# Substitutions in a nanobody directed at an MmcQ/YjbR family protein

A tyrosine on a loop of the target lay at the centre of the binding site, within reach of all three complementarity-determining regions (CDRs) of the starting nanobody. The target was an MmcQ/YjbR family DNA-binding protein from Pseudomonadota. All structures and binding effects described here were computed, not measured.

Target sequence: MTFDDVRKLTLAWPEVEDGTSYGTSALKVRKKMLARLKEDGDSLVMPGIPADERDMLVASQPKVFYFTDHYKDYPMVLIRLSKTKRATVEPLLRRQWRALASKAAVRAFDHSQKS

Starting nanobody: EVQLVESGGGLVQPGGSLRLSCAASGRTSSLGYMAWYRQAPGKGRELVAGIFHDGYTNYADSVKGRFTISRDNAKNTLYLQMNSLRPEDTAVYYCAAVDPEVLLFGPDDNDDDLYWGQGTLVTVSS

The predicted pose of the binder on its target:
Amino acid sequence: MTFDDVRKLTLAWPEVEDGTSYGTSALKVRKKMLARLKEDGDSLVMPGIPADERDMLVASQPKVFYFTDHYKDYPMVLIRLSKTKRATVEPLLRRQWRALASKAAVRAFDHSQKS
Amino acid sequence: EVQLVESGGGLVQPGGSLRLSCAASGRTSSLGYMAWYRQAPGKGRELVAGIFHDGYTNYADSVKGRFTISRDNAKNTLYLQMNSLRPEDTAVYYCAAVDPEVLLFGPDDNDDDLYWGQGTLVTVSS
Repeated sequence: MTFDDVRKLTLAWPEVEDGTSYGTSALKVRKKMLARLKEDGDSLVMPGIPADERDMLVASQPKVFYFTDHYKDYPMVLIRLSKTKRATVEPLLRRQWRALASKAAVRAFDHSQKS
Repeated sequence: EVQLVESGGGLVQPGGSLRLSCAASGRTSSLGYMAWYRQAPGKGRELVAGIFHDGYTNYADSVKGRFTISRDNAKNTLYLQMNSLRPEDTAVYYCAAVDPEVLLFGPDDNDDDLYWGQGTLVTVSS
């Protein structure tokens, strides 16, 4: 998948907006980073991932999940979008969105998903 | 609170060089990211280059290979070495810094969560 796929997926969610972070494209929820495109044009920078969970993700799919020394002390994981699918990325994005969005937005989303 | 003061701007011919400096004062031990932005007349402010405390850097594509950002963490000073200057590099150059509380938020180019200097003018003209 590509960053444009991530944009199309998440911009459909309440309170998600296009922006920038550190000079690259980013998706924001109430001014906070939901995700951003790394400078390589392929990797997604995903916050909200504690170090123990990051280690498990990297161990489970090392071709997809990684981190570098720059990110080691941040609660973040890097995701090679070209090596993965929506089904892997969407649950992590939705969890971060639920943490950042207003309670009203989350309730509205949950209501629309009951079918 | 952090105060940022730029210096080193001026008039230079195409192909010339300038070195900008930004002195940071106040609560500077917590500055995780510092950057140079620029704003040409009638245009928005754009990132030129940024540097994290750990030395990780990022550059706008338009300046890669010509500009070099650096910082001296002991002196709390940010530098921009600008080589091979072009008329399109003409702008007011602003020093910016990110409070550690917003590093994870990844502030936008015009975000109120950045500390900003007053700017230094760089003019590149024949």

Numbering is sequential along each chain and follows no antibody scheme. The central tyrosine was target Tyr22. Nearby, CDR2 met target Glu39 and His70, while CDR3 reached target Lys28, Lys32, Met33, Tyr74 and Pro75. The starting design served as the first running best.

## Phe52Asn

Phe52, in CDR2, rested against target Tyr22 and His70. When asparagine was introduced, the prediction was looser binding. The mutant could not be placed confidently on the target, probably because a small amide could not replace a ring lying against two aromatic side chains.

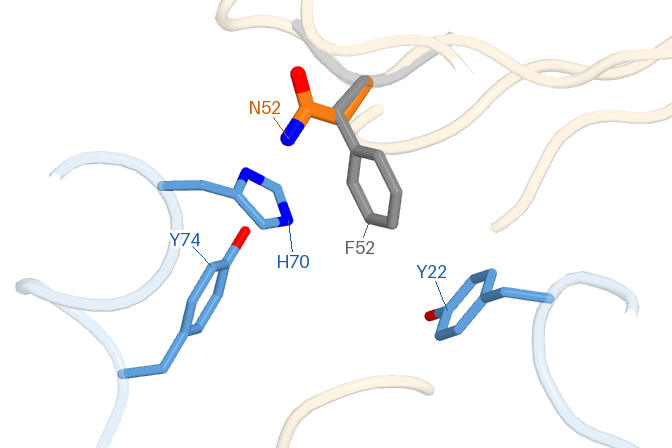
Phe52Asn overlaid on the earlier pose, with the old side chain in gray, the new one in orange, and target Tyr22, His70 and Tyr74 in blue. Only one of the repeated predictions is pictured each time, with dashes for its possible hydrogen bonds; only those that persist from model to model count as bonds in the text.

## Asp109Tyr

Asp109, in CDR3, only grazed target Thr20. Under Asp109Tyr, predicted affinity fell sharply. No reliable pose emerged. So faint a contact did not explain the loss, although the loop may have lacked room for a ring.

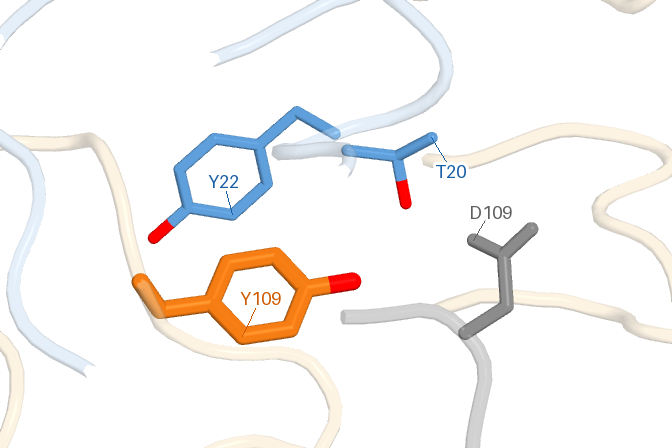
Asp109Tyr overlaid on the earlier pose, beside target Thr20 and Tyr22.

## Tyr56His, Val98Ala, Leu104Ile and Phe105Arg

Tyr56, in CDR2, hydrogen-bonded to target Glu39 and leaned on His70. In CDR3, Val98 brushed target Tyr22, Leu104 lay against target Tyr74 and Pro75, and Phe105 against target Lys32. Versus the running best, this mutant was predicted to bind worse. Its placement was uncertain. An arginine beside target Lys32 may have been repelled, but its effect could not be separated from the others.

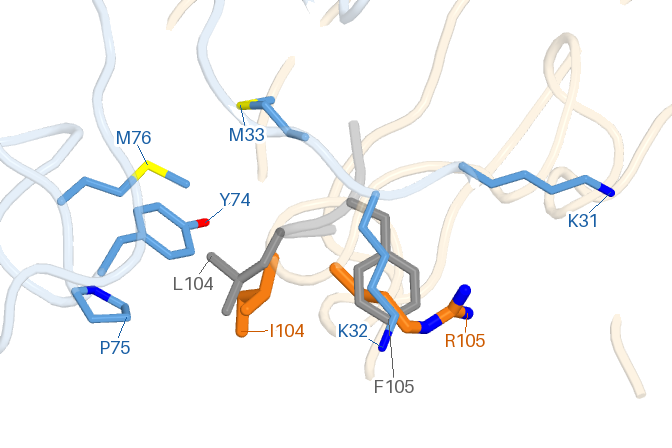
Leu104Ile and Phe105Arg overlaid on the earlier pose, with target Lys32, Met33, Tyr74 and Pro75.

## Phe105Tyr

Besides touching target Lys32, binder Phe105 shared a backbone hydrogen bond with target Met33. With tyrosine introduced, predicted binding held about steady, and the substitution was not carried forward. Both contacts persisted, although the salt bridge from binder Asp108 to target Lys28 disappeared. The retained ring presumably did the same work as before.

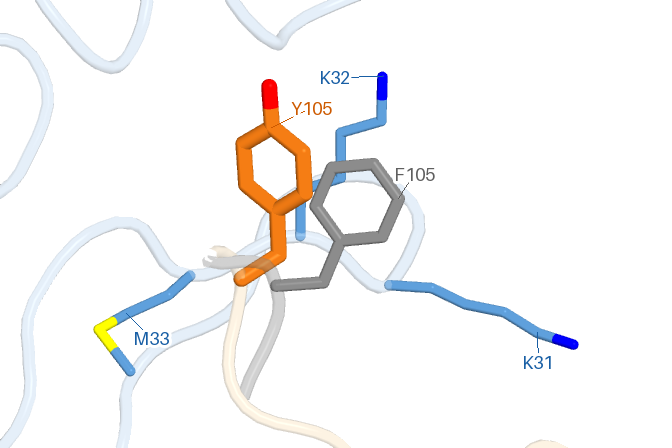
Phe105Tyr beside target Lys31, Lys32 and Met33.

## Phe105Asp

The same binder ring, lying on target Lys32, was next exchanged for aspartate. Under this substitution, computed affinity dropped steeply. No dependable complex was obtained. Although a carboxylate might seem suited to a lysine, the result suggested that the position relied on a broad surface against the lysine's hydrocarbon stem.

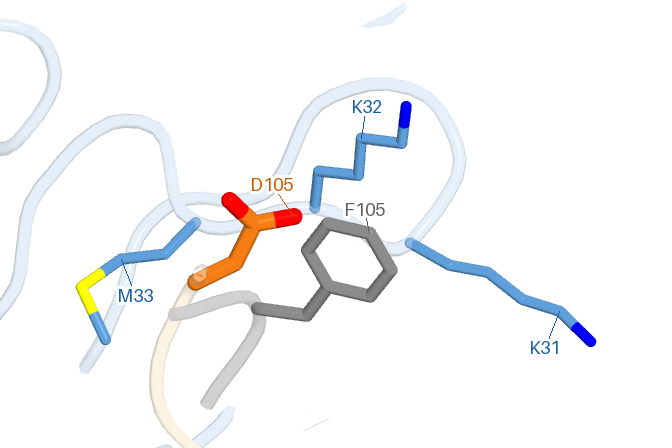
Phe105Asp overlaid on the earlier pose, with target Lys31, Lys32 and Met33.

## Leu104Tyr

Binder Leu104 sat against the target loop bearing Tyr74 and Pro75. Versus the running best, Leu104Tyr was predicted to bind better, and it became the new running best. The tyrosine kept both contacts, added target Pro47 and Met76, and hydrogen-bonded to the backbone of target Gly48. The longer side chain apparently bridged two target loops, its ring covering nonpolar surface and its hydroxyl finding a polar partner.

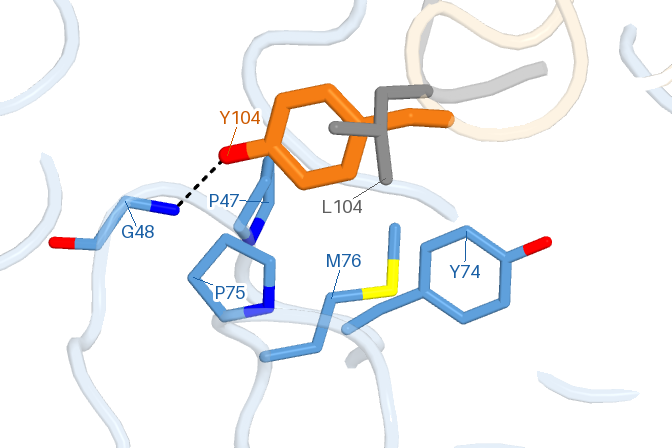
Leu104Tyr among target Pro47, Gly48, Tyr74, Pro75 and Met76.

## Tyr104His, Phe105Tyr, Asp108Leu and Asp109Leu

This mutant altered the newly placed Tyr104, its neighbour Phe105 and two CDR3 aspartates. In the running best, Asp108 paired with target Lys28 and bonded to the Thr20 backbone, while Asp109 now lay along target Thr20 to Gly23 in a network of hydrogen bonds. Introducing the four substitutions gave much looser predicted binding. The pose was unresolved. Leucine side chains cannot form hydrogen bonds, which offered one plausible cause.

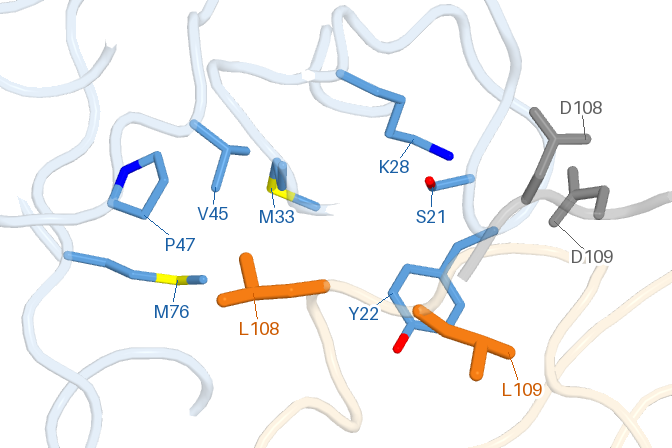
Asp109Leu and Asp108Leu overlaid on the earlier pose, with target Ser21, Tyr22, Lys28 and Met33.

## Pro100Phe, Val102Leu, Phe105Trp and Asp108Ser

In CDR3, Pro100 had no lasting target contact, Val102 skimmed target Tyr22, Phe105 lay on target Lys32, and Asp108 engaged target Lys28 and Thr20. Under these substitutions, predicted affinity went up, and all four joined Tyr104 in the running best.

Trp105 preserved the contacts with target Lys32 and Met33, and Ser108 held target Lys28 through a hydrogen bond in place of the salt bridge. Phe100 and Leu102 only brushed target Tyr74 and Tyr22, respectively. The larger indole or a changed loop shape may have helped, but the contacts did not clearly explain the gain, and no substitution could be credited alone.

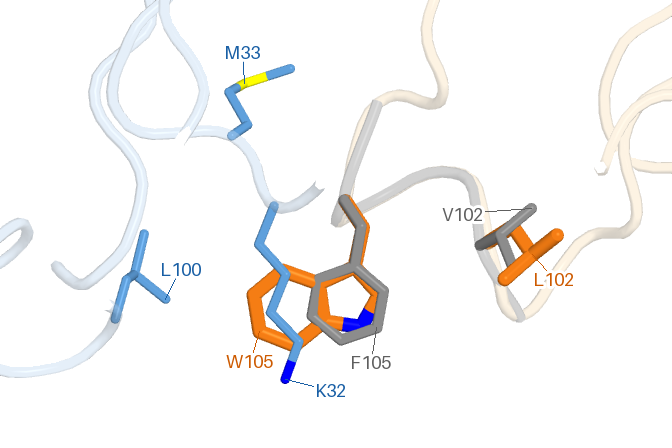
Phe105Trp and Val102Leu, with target Lys32, Met33 and Leu100.

## Phe52Thr, Asp54Ala, Asn58Ser and Asp113Ser

In CDR2, Phe52 touched target Tyr22 and His70, Asp54 hydrogen-bonded to that histidine, and Asn58 bonded to the backbone of that tyrosine. Asp113, in CDR3, formed a salt bridge with target Lys31. Versus the running best, the mutant bound far worse in the prediction. It had no credible pose, perhaps because aromatic packing and several polar links were disturbed together.

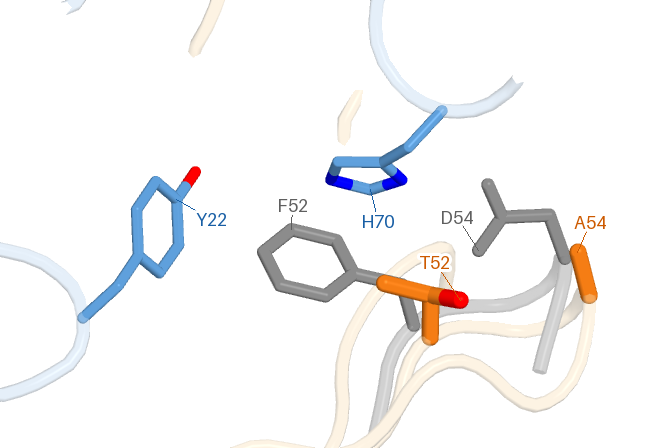
Phe52Thr and Asp54Ala overlaid on the earlier pose, with target Tyr22 and His70.

## Phe52Glu, Tyr56Arg, Gly106Asn and Asp109Asn

Binder Phe52 and Tyr56 both met target His70. In CDR3, the Gly106 backbone bonded to target Ser21 and Lys28, and Asp109 followed the target's Tyr22 loop. When these substitutions were introduced, modelled binding loosened greatly. The nanobody could not be positioned with confidence. Charges in place of the CDR2 rings, or crowding at the former glycine, could have contributed.

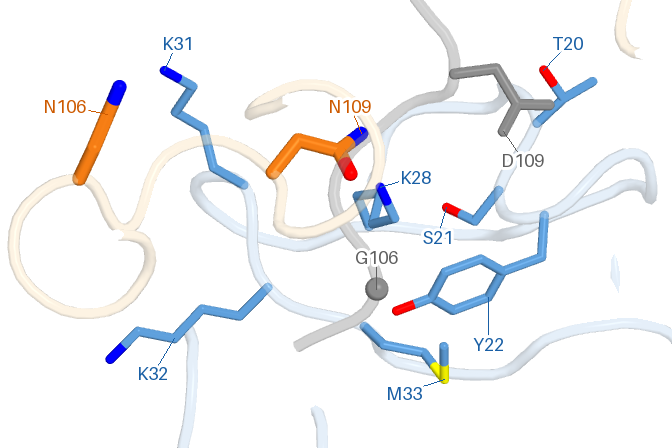
Asp109Asn and Gly106Asn overlaid on the earlier pose, with target Thr20, Ser21, Tyr22 and Lys28.

## Tyr33Trp, Tyr56Phe, Tyr104Phe and Gly106Glu

Tyr33, in CDR1, rested on target Tyr22. Binder Tyr56 and Tyr104 hydrogen-bonded to target Glu39 and Gly48, respectively, and Gly106 to target Ser21 and Lys28. Under the four substitutions, predicted affinity went far down. No new contacts could be trusted. The removal of two hydroxyls and the added bulk at the other positions were all possible causes.

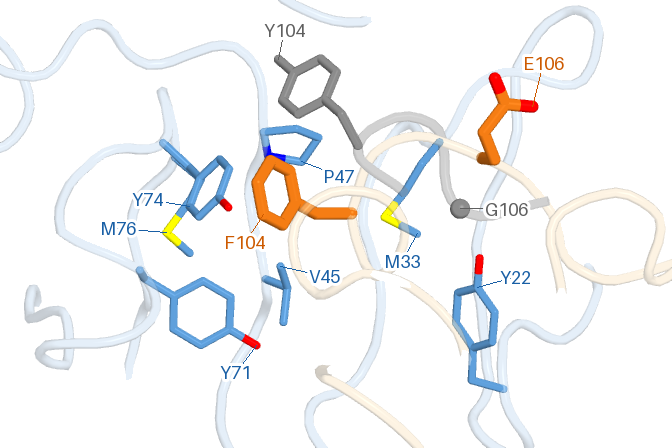
Tyr104Phe and Gly106Glu, with target Tyr22, Met33, Pro47, Tyr74 and Met76.

## Phe52Tyr, Phe100Ala, Asp109Ser and Asp111Ile

Binder Phe52 and Asp109 both contacted target Tyr22, Phe100 grazed target Tyr74, and Asp111, also in CDR3, paired with target Lys31. Versus the running best, this combination was computed to bind far worse. Its pose remained in doubt. Losing two carboxylates that had polar partners was a reasonable explanation, though the other substitutions could not be excluded.

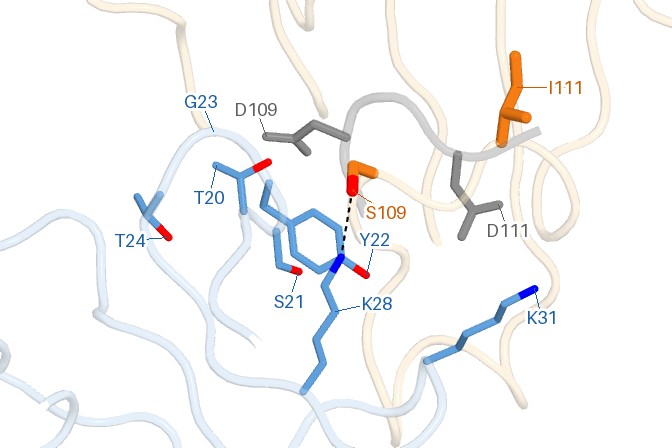
Asp109Ser and Asp111Ile, with target Thr20 to Thr24, Lys28 and Lys31.

## Tyr33Asn, Phe52Ser, Tyr104His and Gly106Ala

Binder Tyr33 and Phe52 lay against target Tyr22, Tyr104 spanned the target's Pro47 and Tyr74 loops, and Gly106 bonded to target Ser21 and Lys28. With these substitutions introduced, the prediction was much looser binding. No convincing arrangement was found. Shrinking three aromatic residues probably removed much of the packing surface, leaving the alanine's own effect unknown.

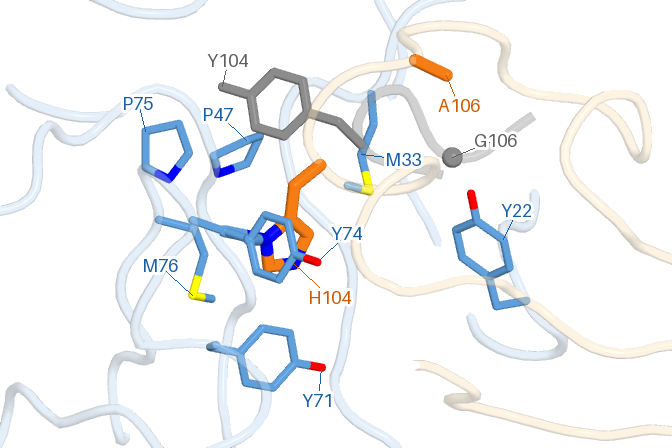
Tyr104His and Gly106Ala, with target Tyr22, Met33, Pro47, Tyr74 and Pro75.

## Tyr56His, Leu102Trp, Tyr104Leu and Trp105Phe

Binder Tyr56 and Tyr104 hydrogen-bonded to target Glu39 and Gly48, Leu102 skimmed target Tyr22, and Trp105 covered target Lys32. Under these substitutions, modelled affinity fell heavily, and the nanobody shifted on the target.

His56 touched target Glu39, and Leu104 met target Tyr71, Tyr74 and Met76, but both hydrogen bonds were gone. Trp102 settled on target Tyr22, while Phe105 kept its bond to target Met33 and moved onto Pro47 and Pro75. Framework Leu47 left target Gly23, and binder Phe52 and Asp54 left target His70 for positions near Glu39. Asp54 also gained a salt bridge with target Lys38. The new contacts apparently did not offset the lost bonds and the approach of two negative charges.

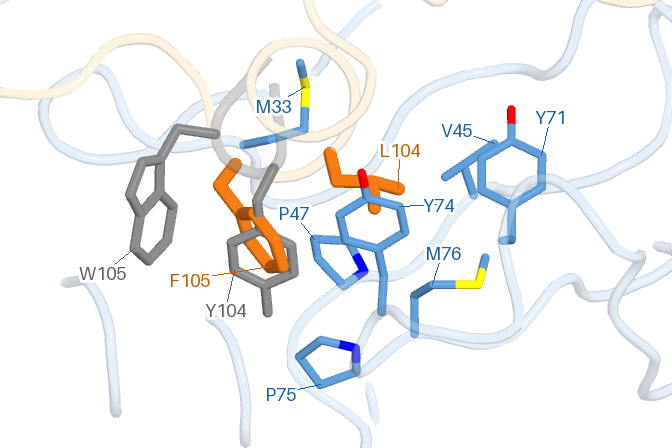
Tyr104Leu and Trp105Phe, with target Met33, Pro47, Tyr71, Tyr74, Pro75 and Met76.

## Asn58Arg, Trp105Tyr, Gly106Ser and Asp109Asn

Binder Asn58, Gly106 and Asp109 all hydrogen-bonded to the target segment from Thr20 to Gly23, and Trp105 lay on target Lys32. Versus the running best, the mutant was expected to bind far worse. It could not be placed reliably. Tyrosine had earlier been tolerated at binder position 105, so disruption of the hydrogen bonds seemed the likelier cause.

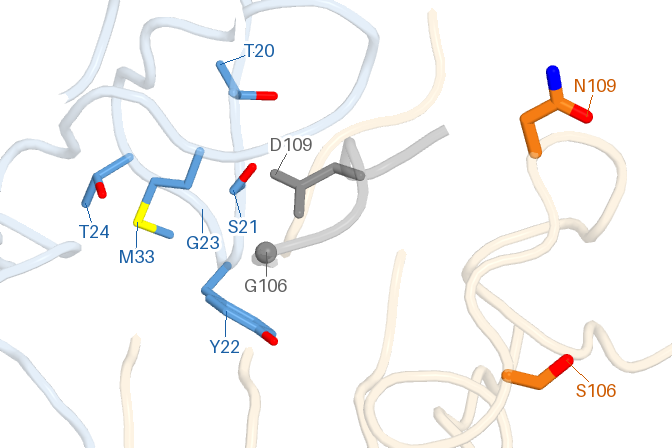
Asp109Asn and Gly106Ser overlaid on the earlier pose, with target Thr20 to Thr24 and Met33.

## Phe52Ile

Binder Phe52 still rested on target Tyr22 and His70. When isoleucine alone was introduced, predicted binding became much looser. No well-defined pose resulted. Together with Phe52Asn, this suggested that the site favored a flat ring and that hydrophobicity was not sufficient.

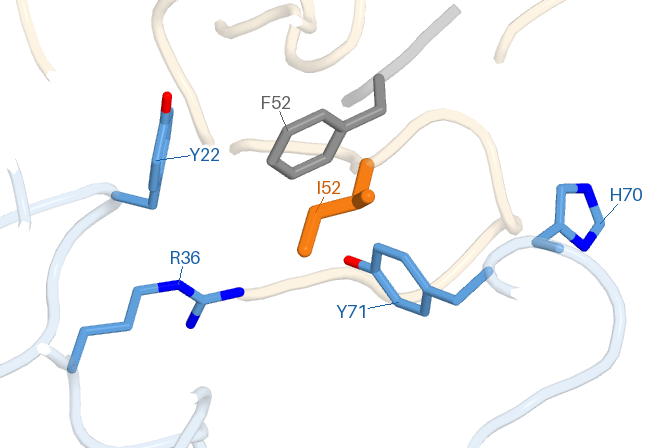
Phe52Ile, with target Tyr22, Arg36, His70 and Tyr71.

## Asp112Leu

Asp112, in CDR3, made no persistent contact with the target. Under Asp112Leu, computed affinity dropped sharply. The pose became uncertain, which direct contacts did not explain. The aspartate may have supported the loop shape that presented its neighbours, Asp111 and Asp113, to target Lys31.

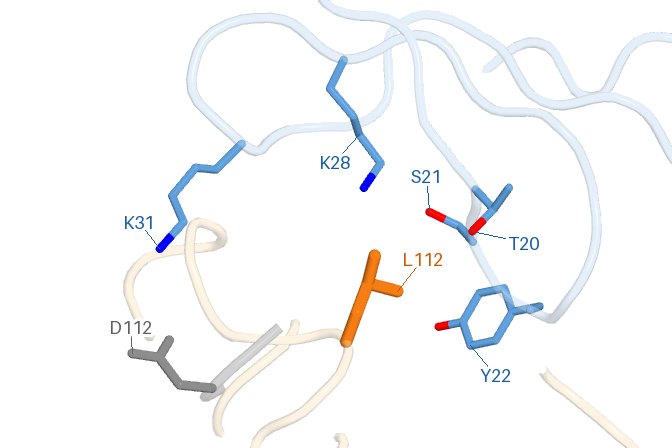
Asp112Leu overlaid on the earlier pose, with target Thr20, Ser21, Tyr22, Lys28 and Lys31.

## The resulting design and the preferences of the site

The best design overall combined Leu104Tyr with Pro100Phe, Val102Leu, Phe105Trp and Asp108Ser. It was predicted to bind far better than the starting nanobody, and its interface was modelled with moderate confidence.

Final nanobody: EVQLVESGGGLVQPGGSLRLSCAASGRTSSLGYMAWYRQAPGKGRELVAGIFHDGYTNYADSVKGRFTISRDNAKNTLYLQMNSLRPEDTAVYYCAAVDFELLYWGPSDNDDDLYWGQGTLVTVSS

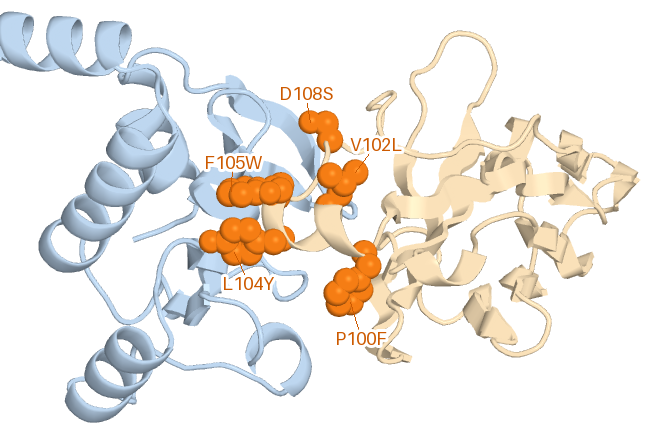
The final complex, with the target in pale blue, the binder in pale orange and the side chains that differ from the start as orange spheres.

The predictions favored a binder that met this target with aromatic side chains. The clearest cases were phenylalanine at position 52, against target Tyr22 and His70, and tyrosine at 104, which reached from target Tyr74 to Gly48. Position 105, over target Lys32, accepted phenylalanine, tyrosine or tryptophan. Binder Tyr33 and Tyr56 completed the packing, although neither was varied alone.

The favored designs also kept a polar framework of contacts: Asp54 and Asn58 in CDR2, Gly106 and Asp109 along the target's Tyr22 loop, and Asp111 and Asp113 facing target Lys31. Of these, only Asp109 was tested singly. Binder position 108 could meet target Lys28 with either aspartate or serine.

The predictions argued against removing the ring at binder position 52, placing aspartate at 105, putting a bulky ring at 109, or making 112 hydrophobic despite its lack of steady contact. Less directly, they also favored leaving Gly106 without a side chain, since every combination that replaced it was predicted to bind far worse.